Shaping a nanobody against a Verrucomicrobiaceae antibiotic biosynthesis monooxygenase

Target sequence: MISLLITVEVDPTRVDEFIAYITEEAADARTKEPGCRRFEISQSIDTPNHFSLAEAYDDLEALEAHRNTPHFILFKERASNGLILNKTAILGNIIDS

Starting nanobody: QVQLQQSGGGLVQAGGSLRLSCAASGRTSSVYVTGWFRQAPGKEREFVGGIGRIEDVETYADSVRGRFTISRDDAKATVYLQMNSLKPEDTAVYYCATSDALNPVTSPGDFAIWGQGTQVTVSS

In silico complex, binder last:
Amino acid sequence: MISLLITVEVDPTRVDEFIAYITEEAADARTKEPGCRRFEISQSIDTPNHFSLAEAYDDLEALEAHRNTPHFILFKERASNGLILNKTAILGNIIDS
Amino acid sequence: QVQLQQSGGGLVQAGGSLRLSCAASGRTSSVYVTGWFRQAPGKEREFVGGIGRIEDVETYADSVRGRFTISRDDAKATVYLQMNSLKPEDTAVYYCATSDALNPVTSPGDFAIWGQGTQVTVSS
């Protein structure tokens, strides 16, 4: 099982827009992807335009399948017009959960 | 095997802009972590910026953040380095490189395939 941990800095004037897009994407991932094991969204307590995404997948094939879904492609298009100002990502093996 | 062909570069006045290109060719269509490095005379090769494989995460050295932008055109298998607000201290030979890593990497030793290098000279 693999984890994908993402941090996102969002345009501070478009935070509610991002929340709408990412919550729809997360719900689709959890309900439509048999290989998606976690998709959790956290908003920073001190900086409301900063978010963390905690995703988990069965394996790299499941992650690749996620990246080819229509709902993920739609999210990427929605997020393409300067909505996301900065992003980090770490892919890891889950060794304790 | 993947080969990297660099283009762009040259002489520009301080405050100017340049765009460097790094075109991948070979037998694989795989997307790679791509990094840009530079080497000034008498200095070690240093990381400038890179773009990730999984999430297209952009990483920049502090000295170029806000002035340089990396982008990728998958159709052309090409990565670009857009350099704005250039300073004389940006003068160097610029190299692109690729890595098989799944996560972003920034050390020269993490990169297996290198472009030939492109001179950038910024005059005051």
């Amino acid at each position: 099982m693999i984890s994908l941990l993402i941090t996102v800095e969002v345009d501070p004037t478009r935070v509610d827009e991002f929340i709408a897009y990412i919550t729809e994407e997360a719900a689709d991932a959890r309900t439509k992807e048999p290989g998606c094991r976690r998709f959790e969204i956290s908003q920073s307590i001190d900086t409301p335009n900063h978010f963390s995404l905690a995703e988990a997948y069965d394996d790299l094939e499941a992650l690749e399948a996620h990246r080819n879904t229509p709902h993920f492609i739609l999210f990427k298009e929605r997020a393409s017009n300067g909505l996301i100002l900065n992003k980090t990502a770490i892919l890891g093996n889950i060794i304790d959960s | 095997q993947v080969q990297l062909q660099q283009s762009g570069g040259g002489l520009v006045q301080a405050g100017g802009s340049l765009r460097l290109s790094c075109a991948a060719s070979g037998r694989t269509s795989s997307v790679y972590v791509t990094g840009w490095f530079r080497q000034a005379p008498g200095k070690e090769r240093e990381f400038v910026g890179g773009i990730g494989r999984i999430e297209d995460v952009e990483t920049y050295a502090d000295s170029v953040r806000g002035r340089f932008t990396i982008s990728r055109d998958d159709a052309k298998a090409t990565v670009y380095l857009q350099m704005n607000s250039l300073k004389p201290e940006d003068t160097a030979v610029y190299y692109c490189a690729t890595s098989d890593a799944l996560n972003p990497v920034t050390s020269p030793g993490d990169f297996a395939i290198w472009g030939q290098g492109t001179q950038v000279t910024v005059s005051s």

The site combines target helices, carrying Leu60, Leu63, Glu64 and Arg67, with strands carrying Leu4, Ile6 and Lys87 through Leu91. The nanobody meets it with its CDR2 and CDR3 loops. Numbering is sequential along each chain, and residues belong to the binder unless marked as the target's. Every structure, gain, loss and unchanged result here is computed rather than measured. Each variant is made from, and compared with, the template, the best design so far.

Problem: Ile54 touches target Leu63, Glu55 salt-bridges target Lys87, and Asn103 hydrogen-bonds to the backbone of target Leu91. Briefly: Ile54Thr/Glu55Val/Asn103Phe and binding?

Solution: Predicted to impair it. No reliable bound arrangement emerges, perhaps because valine and phenylalanine cannot supply those polar links.

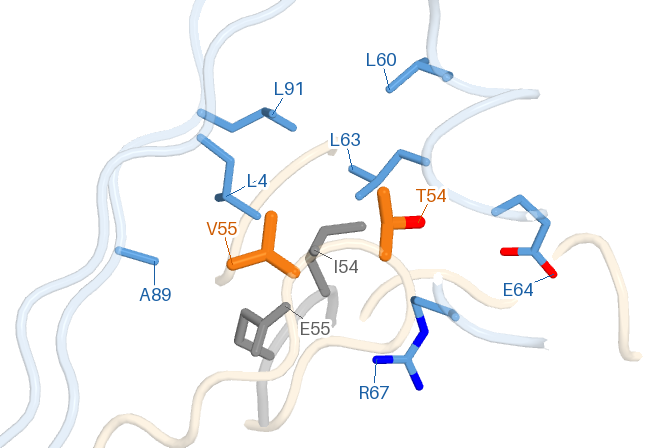
Glu55Val and Ile54Thr near target Leu4, Leu63 and Arg67, with old side chains gray, new ones orange and target residues blue. These views use one predicted model apiece and draw its polar contacts as dashes; the text counts only contacts that most of the models share.

Problem: Val105 in CDR3 has no lasting target contact. Does Val105Thr weaken or strengthen binding?

Solution: Neither; predicted binding is steady. The similarly sized threonine also stays off the target, although Arg53 now lies near the like charge of target Arg67.

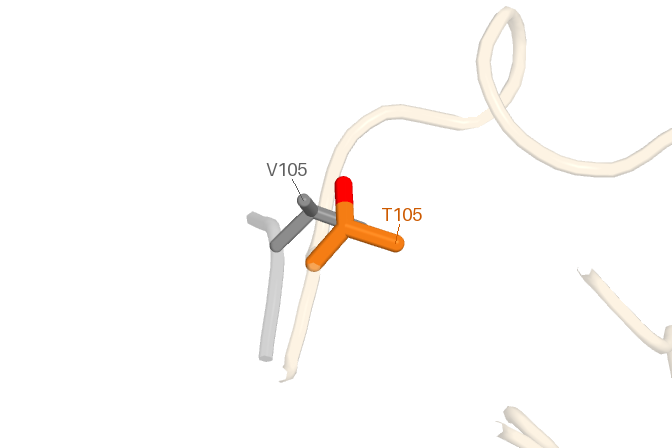
Val105Thr, with no target residue close enough to draw.

Problem: Glu55, Val57 and Asn103 line the target strand from Lys87 to Leu91. Is it true that Glu55Tyr/Val57Ile/Asn103Ile would leave binding unaffected?

Solution: No, binding is expected to drop. The variant's placement is uncertain, and losing the salt bridge and the asparagine's hydrogen bond may contribute.

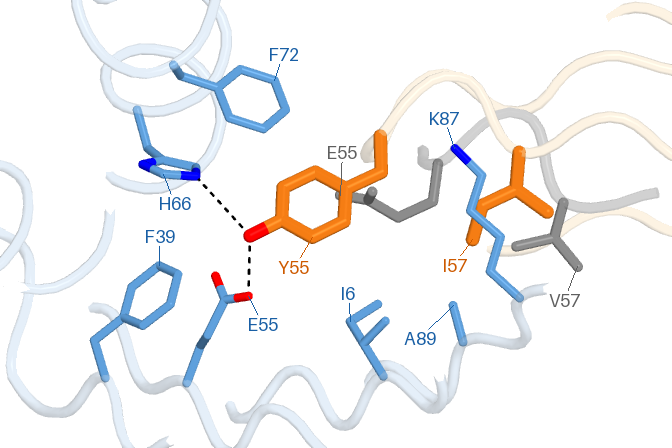
Glu55Tyr and Val57Ile near target Ile6, Lys87 and Ala89.

Problem: Ile54 rests against target Leu63, its backbone hydrogen-bonded to target Arg67. Is Ile54Gln worth synthesizing for tighter binding?

Solution: No, it is predicted to bind worse, with no dependable docking. This lone substitution suggests that a polar amide suits the leucine's surroundings less well than a branched hydrocarbon.

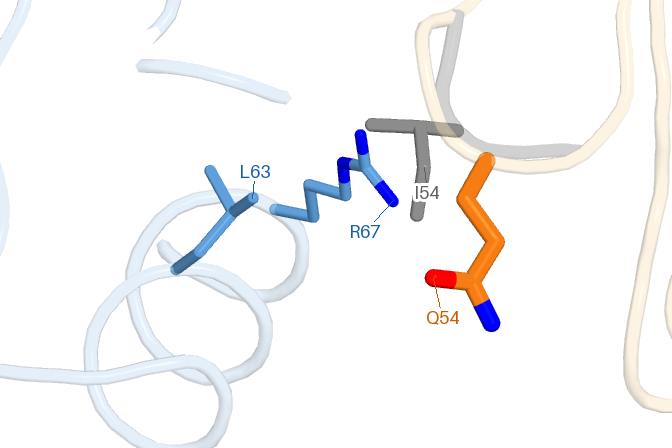
Ile54Gln beside target Leu63 and Arg67.

Problem: Arg53 grazes target Arg67, Ile54 meets target Leu63, and Asn103 contacts target Ile90 and Leu91. Would Arg53Gly/Ile54Leu/Asn103Leu be a stronger or weaker candidate?

Solution: Weaker, by prediction, and its contacts are unresolved. Glycine may loosen CDR2, while leucine cannot reproduce the asparagine's hydrogen bond.

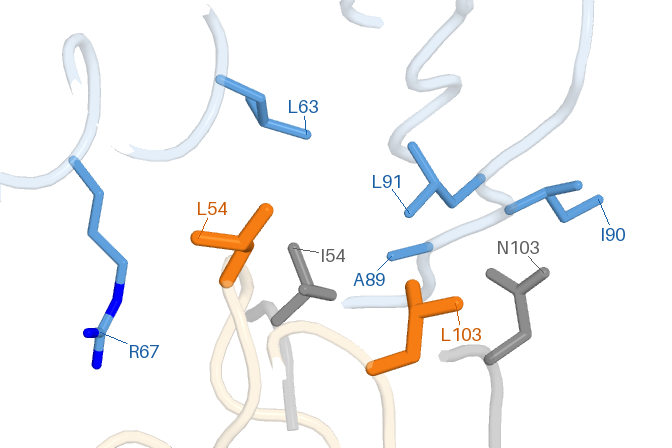
Ile54Leu and Asn103Leu near target Leu63, Ile90 and Leu91.

Problem: Leu102 lies against target Leu60 and Leu91, Asn103 bonds to target Leu91, and Pro104 brushes target Ala89. In your opinion, does Leu102Thr/Asn103Asp/Pro104Glu push affinity up or down?

Solution: Down, as modelled. No clear complex forms, plausibly because polar and acidic groups are costly to bury on this hydrophobic patch.

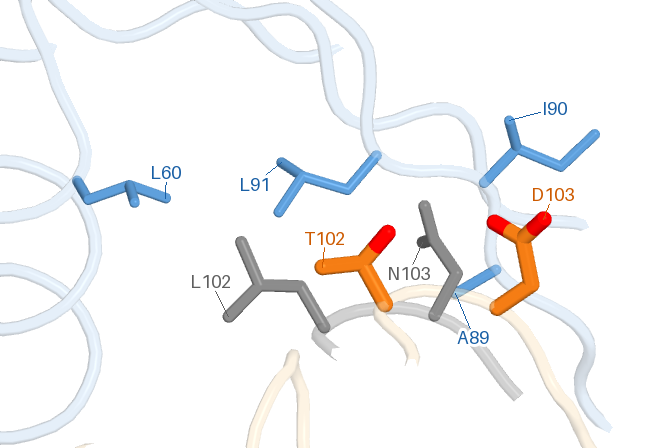
Asn103Asp and Leu102Thr near target Leu60 and Leu91.

Problem: Glu55 pairs with target Lys87 and Asn103 with target Leu91, while Glu58 has no steady partner. Briefly: Glu55Thr/Glu58Thr/Asn103Tyr and binding?

Solution: Computed to impair it. The binder cannot be placed reliably, possibly because both side-chain links to the strand are disrupted.

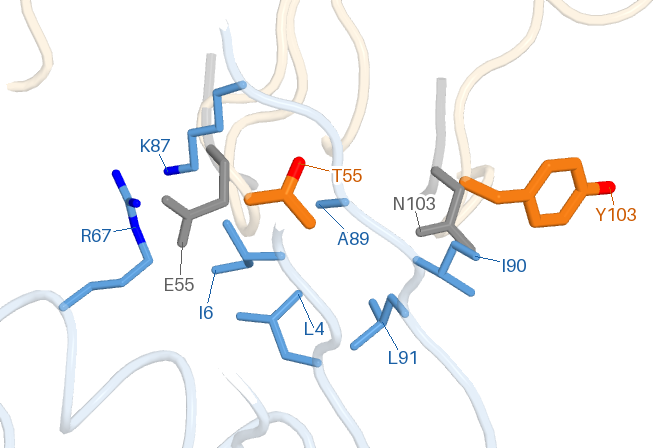
Glu55Thr and Asn103Tyr near target Lys87 and Leu91.

Problem: Ile54 and Leu102 cover target Leu63, Leu60 and Leu91, and Pro104 skims target Ala89. Does Ile54Gly/Leu102Ile/Pro104Arg weaken or strengthen binding?

Solution: It weakens predicted binding and leaves the geometry unsettled. Glycine removes a hydrophobic side chain, and both loops may become floppier.

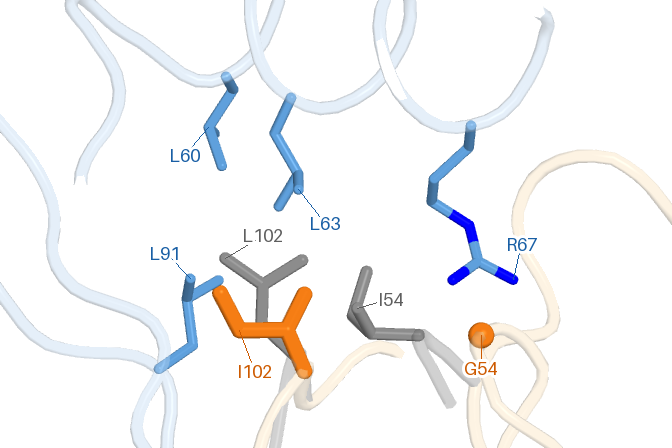
Leu102Ile and Ile54Gly, overlaid on the template's pose, near target Leu60, Leu63 and Leu91.

Problem: Arg53 just reaches target Arg67, Glu55 pairs with target Lys87, and Leu102 meets target Leu60. Would Arg53Lys/Glu55Arg/Leu102Phe leave binding unaffected?

Solution: No, predicted binding drops sharply, with no trustworthy placement. Reversing the charge that faces target Lys87 is a likely contributor.

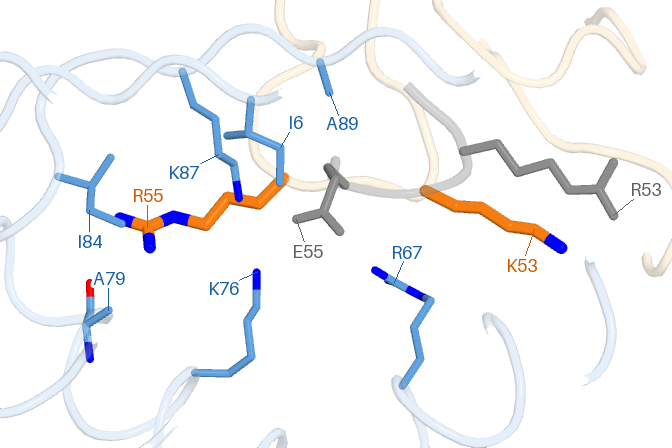
Glu55Arg and Arg53Lys, overlaid on the template's pose, near target Arg67 and Lys87.

Problem: In CDR3, Pro104 lightly touches target Ala89, while Gly109 and Ala112 lack steady contacts. Is Pro104Met/Gly109Glu/Ala112Ser worth synthesizing for tighter binding?

Solution: Yes, likely: predicted binding improves, and this becomes the template. None of the new residues holds onto the target, so contacts do not explain the gain.

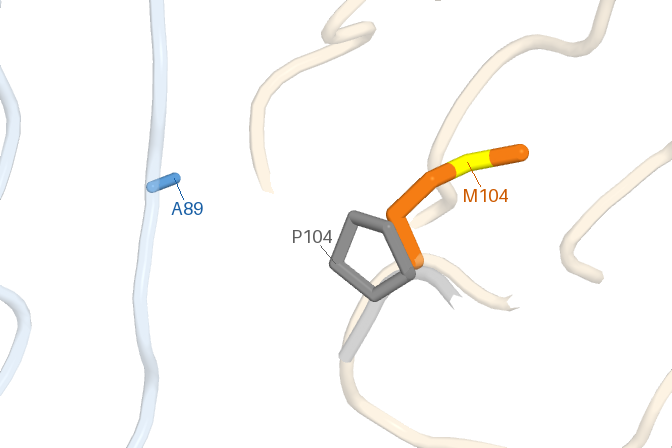
Pro104Met beside target Ala89.

Problem: Binder Glu55 packs against target Leu4, Ile6 and Ala89 and now salt-bridges target Arg67 and Lys87, close to the target's own Glu55. Would Glu55Lys be a stronger or weaker candidate?

Solution: Far weaker, the prediction says, and no convincing complex remains. Despite the nearby target acid, this spot seems to favor a negative charge between its basic residues.

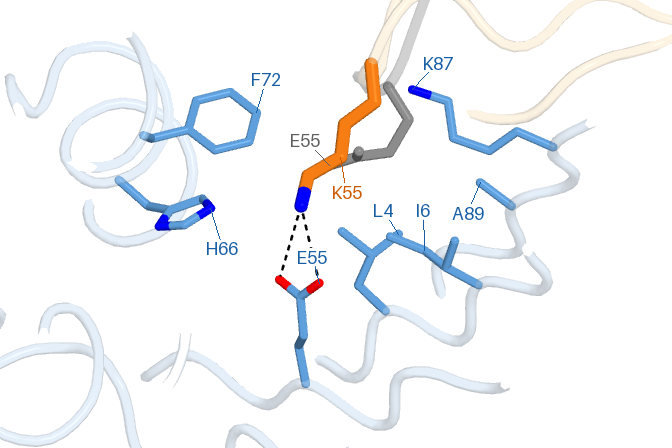
Binder Glu55Lys near target Ile6, Glu55 and Lys87.

Problem: Glu58 in CDR2 and Val105 and Ser107 in CDR3 have no lasting target contacts. Does Glu58Leu/Val105Thr/Ser107Arg push affinity up or down?

Solution: Up, as computed, making this the template. No new contacts account for it. Val105Thr alone was neutral earlier, which hints at the other substitutions without separating them.

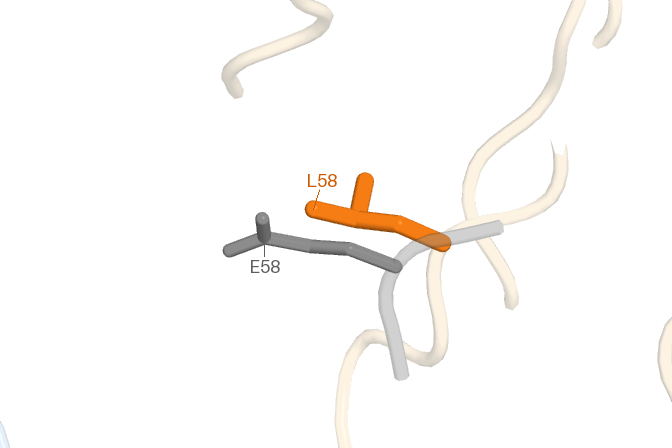
Glu58Leu, with no target residue in drawing range.

Problem: Glu55 engages target Lys87, while Leu102 and Asn103 share target Leu91. Briefly: Glu55Thr/Leu102Val/Asn103Ser and binding?

Solution: Predicted to impair it severely. The new contacts are indeterminate, but all three side chains are shorter and may miss their partners, and the acid is gone.

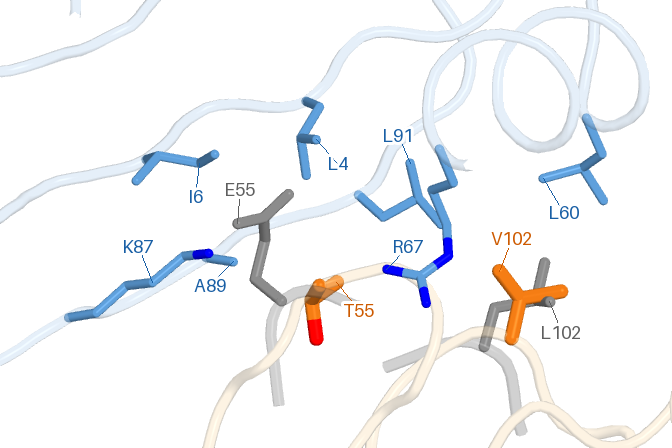
Glu55Thr and Leu102Val near target Leu60, Lys87 and Leu91.

Problem: Gly52 in CDR2 makes no steady target contact. Does Gly52Ala weaken or strengthen binding?

Solution: It strengthens modelled binding and joins the template. Alanine stays off the target, but neighboring Arg53 now salt-bridges target Glu64 and packs against target Arg67 despite their like charges, while Val57 leaves target Thr88. The methyl group may steady a useful loop shape.

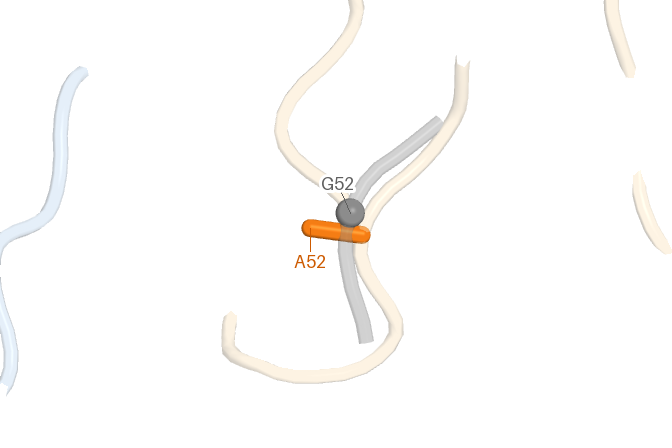
Gly52Ala, with no target residue near enough to show.

Problem: Arg53 pairs with target Glu64, Ile54 now contacts target Leu4 and Arg67, and Leu102 spans target Leu60 and Leu91. Is it true that Arg53His/Ile54Met/Leu102Ile would leave binding unaffected?

Solution: No, predicted binding falls steeply. Met54 finds target Leu63 and Leu91, but His53 loses the salt bridge and Ile102 loses target Leu60. Those losses probably outweigh the new packing.

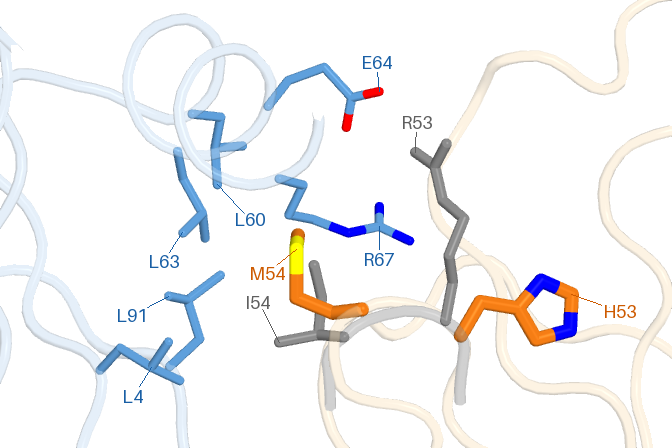
Ile54Met and Arg53His near target Leu63, Glu64 and Arg67.

Problem: Tyr32 in CDR1 hydrogen-bonds to target Glu64, Ile54 touches target Leu4 and Arg67, and Glu55 reaches target Leu4, Ile6, Lys87 and Ala89. Is Tyr32Trp/Ile54Leu/Glu55Asp worth synthesizing?

Solution: No, it is expected to bind far worse. Trp32 loses the hydrogen bond, and Leu54 settles against target Leu4, Ala89 and Leu91. Asp55 keeps the salt bridge but loses the packing on target Leu4, Ile6 and Ala89, so length may matter alongside charge.

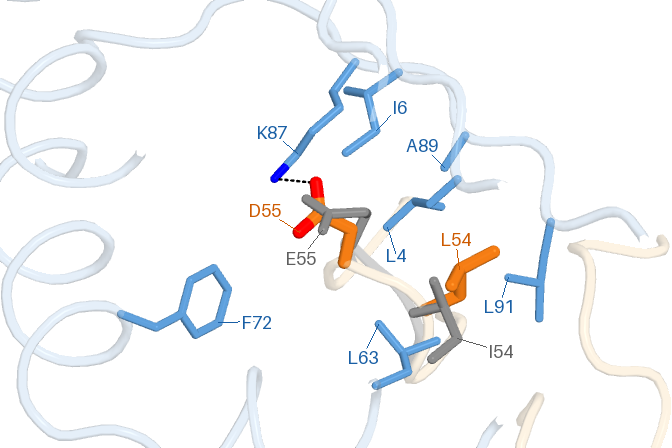
Glu55Asp and Ile54Leu near target Leu4, Ile6 and Lys87.

Problem: Arg53 pairs with target Glu64, Val57 touches target Ala89, and Asn103 bonds to target Leu91. Would Arg53Tyr/Val57Tyr/Asn103Phe be a stronger or weaker candidate?

Solution: Much weaker, as modelled, with no settled orientation. Three aromatic rings may crowd the interface while removing polar links.

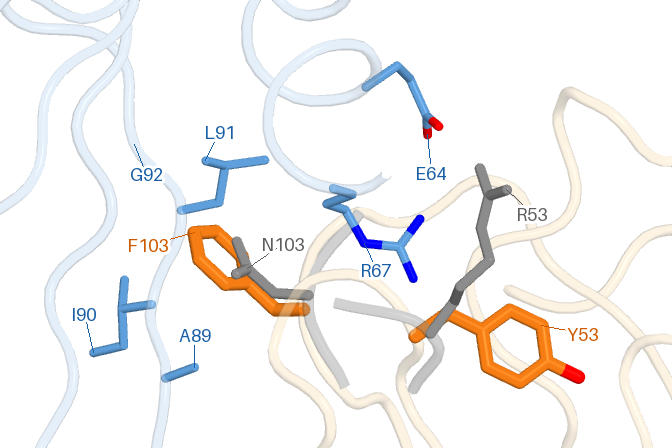
Asn103Phe and Arg53Tyr, overlaid on the template's pose, near target Glu64, Arg67 and Leu91.

Problem: Val33 in CDR1 and Asp100 and Met104 in CDR3 lack steady target contacts. I'd welcome your opinion: does Val33Asn/Asp100Ser/Met104Pro push affinity up or down?

Solution: Up, by prediction, and this becomes the template. The restored proline grazes target Ala89, Val57 regains target Thr88, and Arg53 loses a backbone hydrogen bond to target Arg67. These shifts offer no clear explanation.

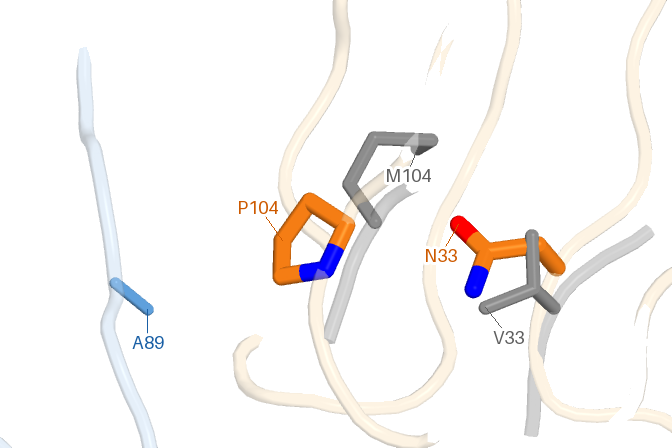
Met104Pro and Val33Asn, shown with target Ala89.

Problem: Ile54 now only skims the hydrophobic patch, while Glu55 and Asp56 salt-bridge target Lys87 and Lys76, respectively. Briefly: Ile54Val/Glu55Pro/Asp56Ala and binding?

Solution: Predicted to impair it greatly, leaving no credible docking. Both acids disappear, and proline may distort the backbone that bonds to target Lys87.

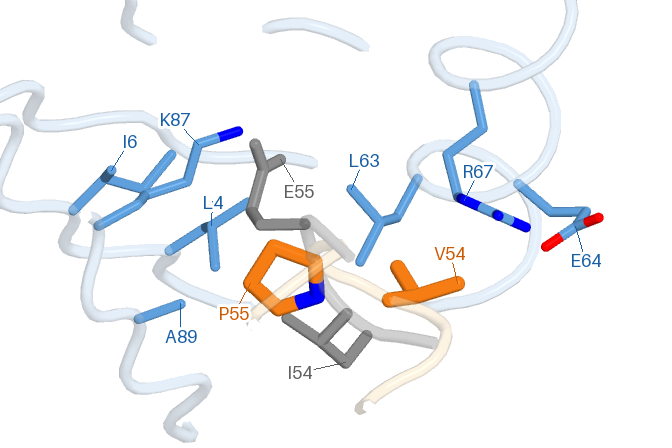
Glu55Pro and Ile54Val, overlaid on the template's pose, near target Leu4, Leu63 and Lys87.

The best design carries Val33Asn/Gly52Ala/Glu58Leu/Asp100Ser/Val105Thr/Ser107Arg/Gly109Glu/Ala112Ser. It is predicted to bind far better than the start, with moderate confidence in its interface.

Final sequence: QVQLQQSGGGLVQAGGSLRLSCAASGRTSSVYNTGWFRQAPGKEREFVGGIARIEDVLTYADSVRGRFTISRDDAKATVYLQMNSLKPEDTAVYYCATSSALNPTTRPEDFSIWGQGTQVTVSS

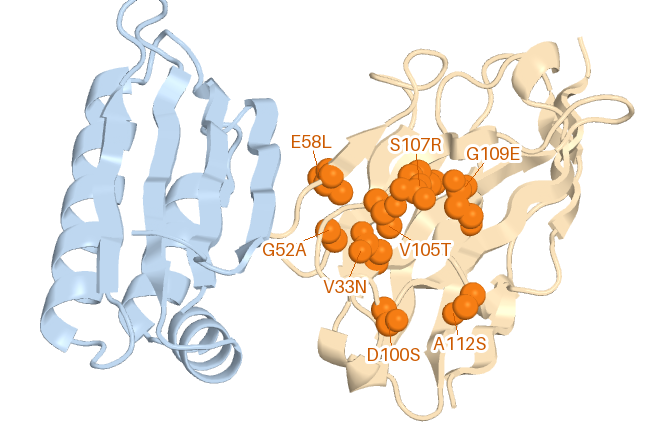
The final complex, with the target pale blue, the binder pale orange and side chains differing from the start as orange spheres.

The predictions favor glutamate at binder position 55, charged to pair with target Lys87 and long enough to pack against target Leu4, Ile6 and Ala89. Around it, they favor Arg53 facing target Glu64, Asp56 facing target Lys76, a hydrophobic Ile54 and a compact Val57 on the strand. In CDR3, Leu102 covers target Leu60 and Leu91, while Asn103 supplies an amide to bond with the strand's backbone. Among these positions, only 54 and 55 are tested alone, so the other preferences are less certain.

The predictions argue against a positive charge at 55, glutamine at 54, and replacing several of these contact residues together. The gains come from positions with little or no target contact, most clearly alanine at 52, with the main contact side chains kept.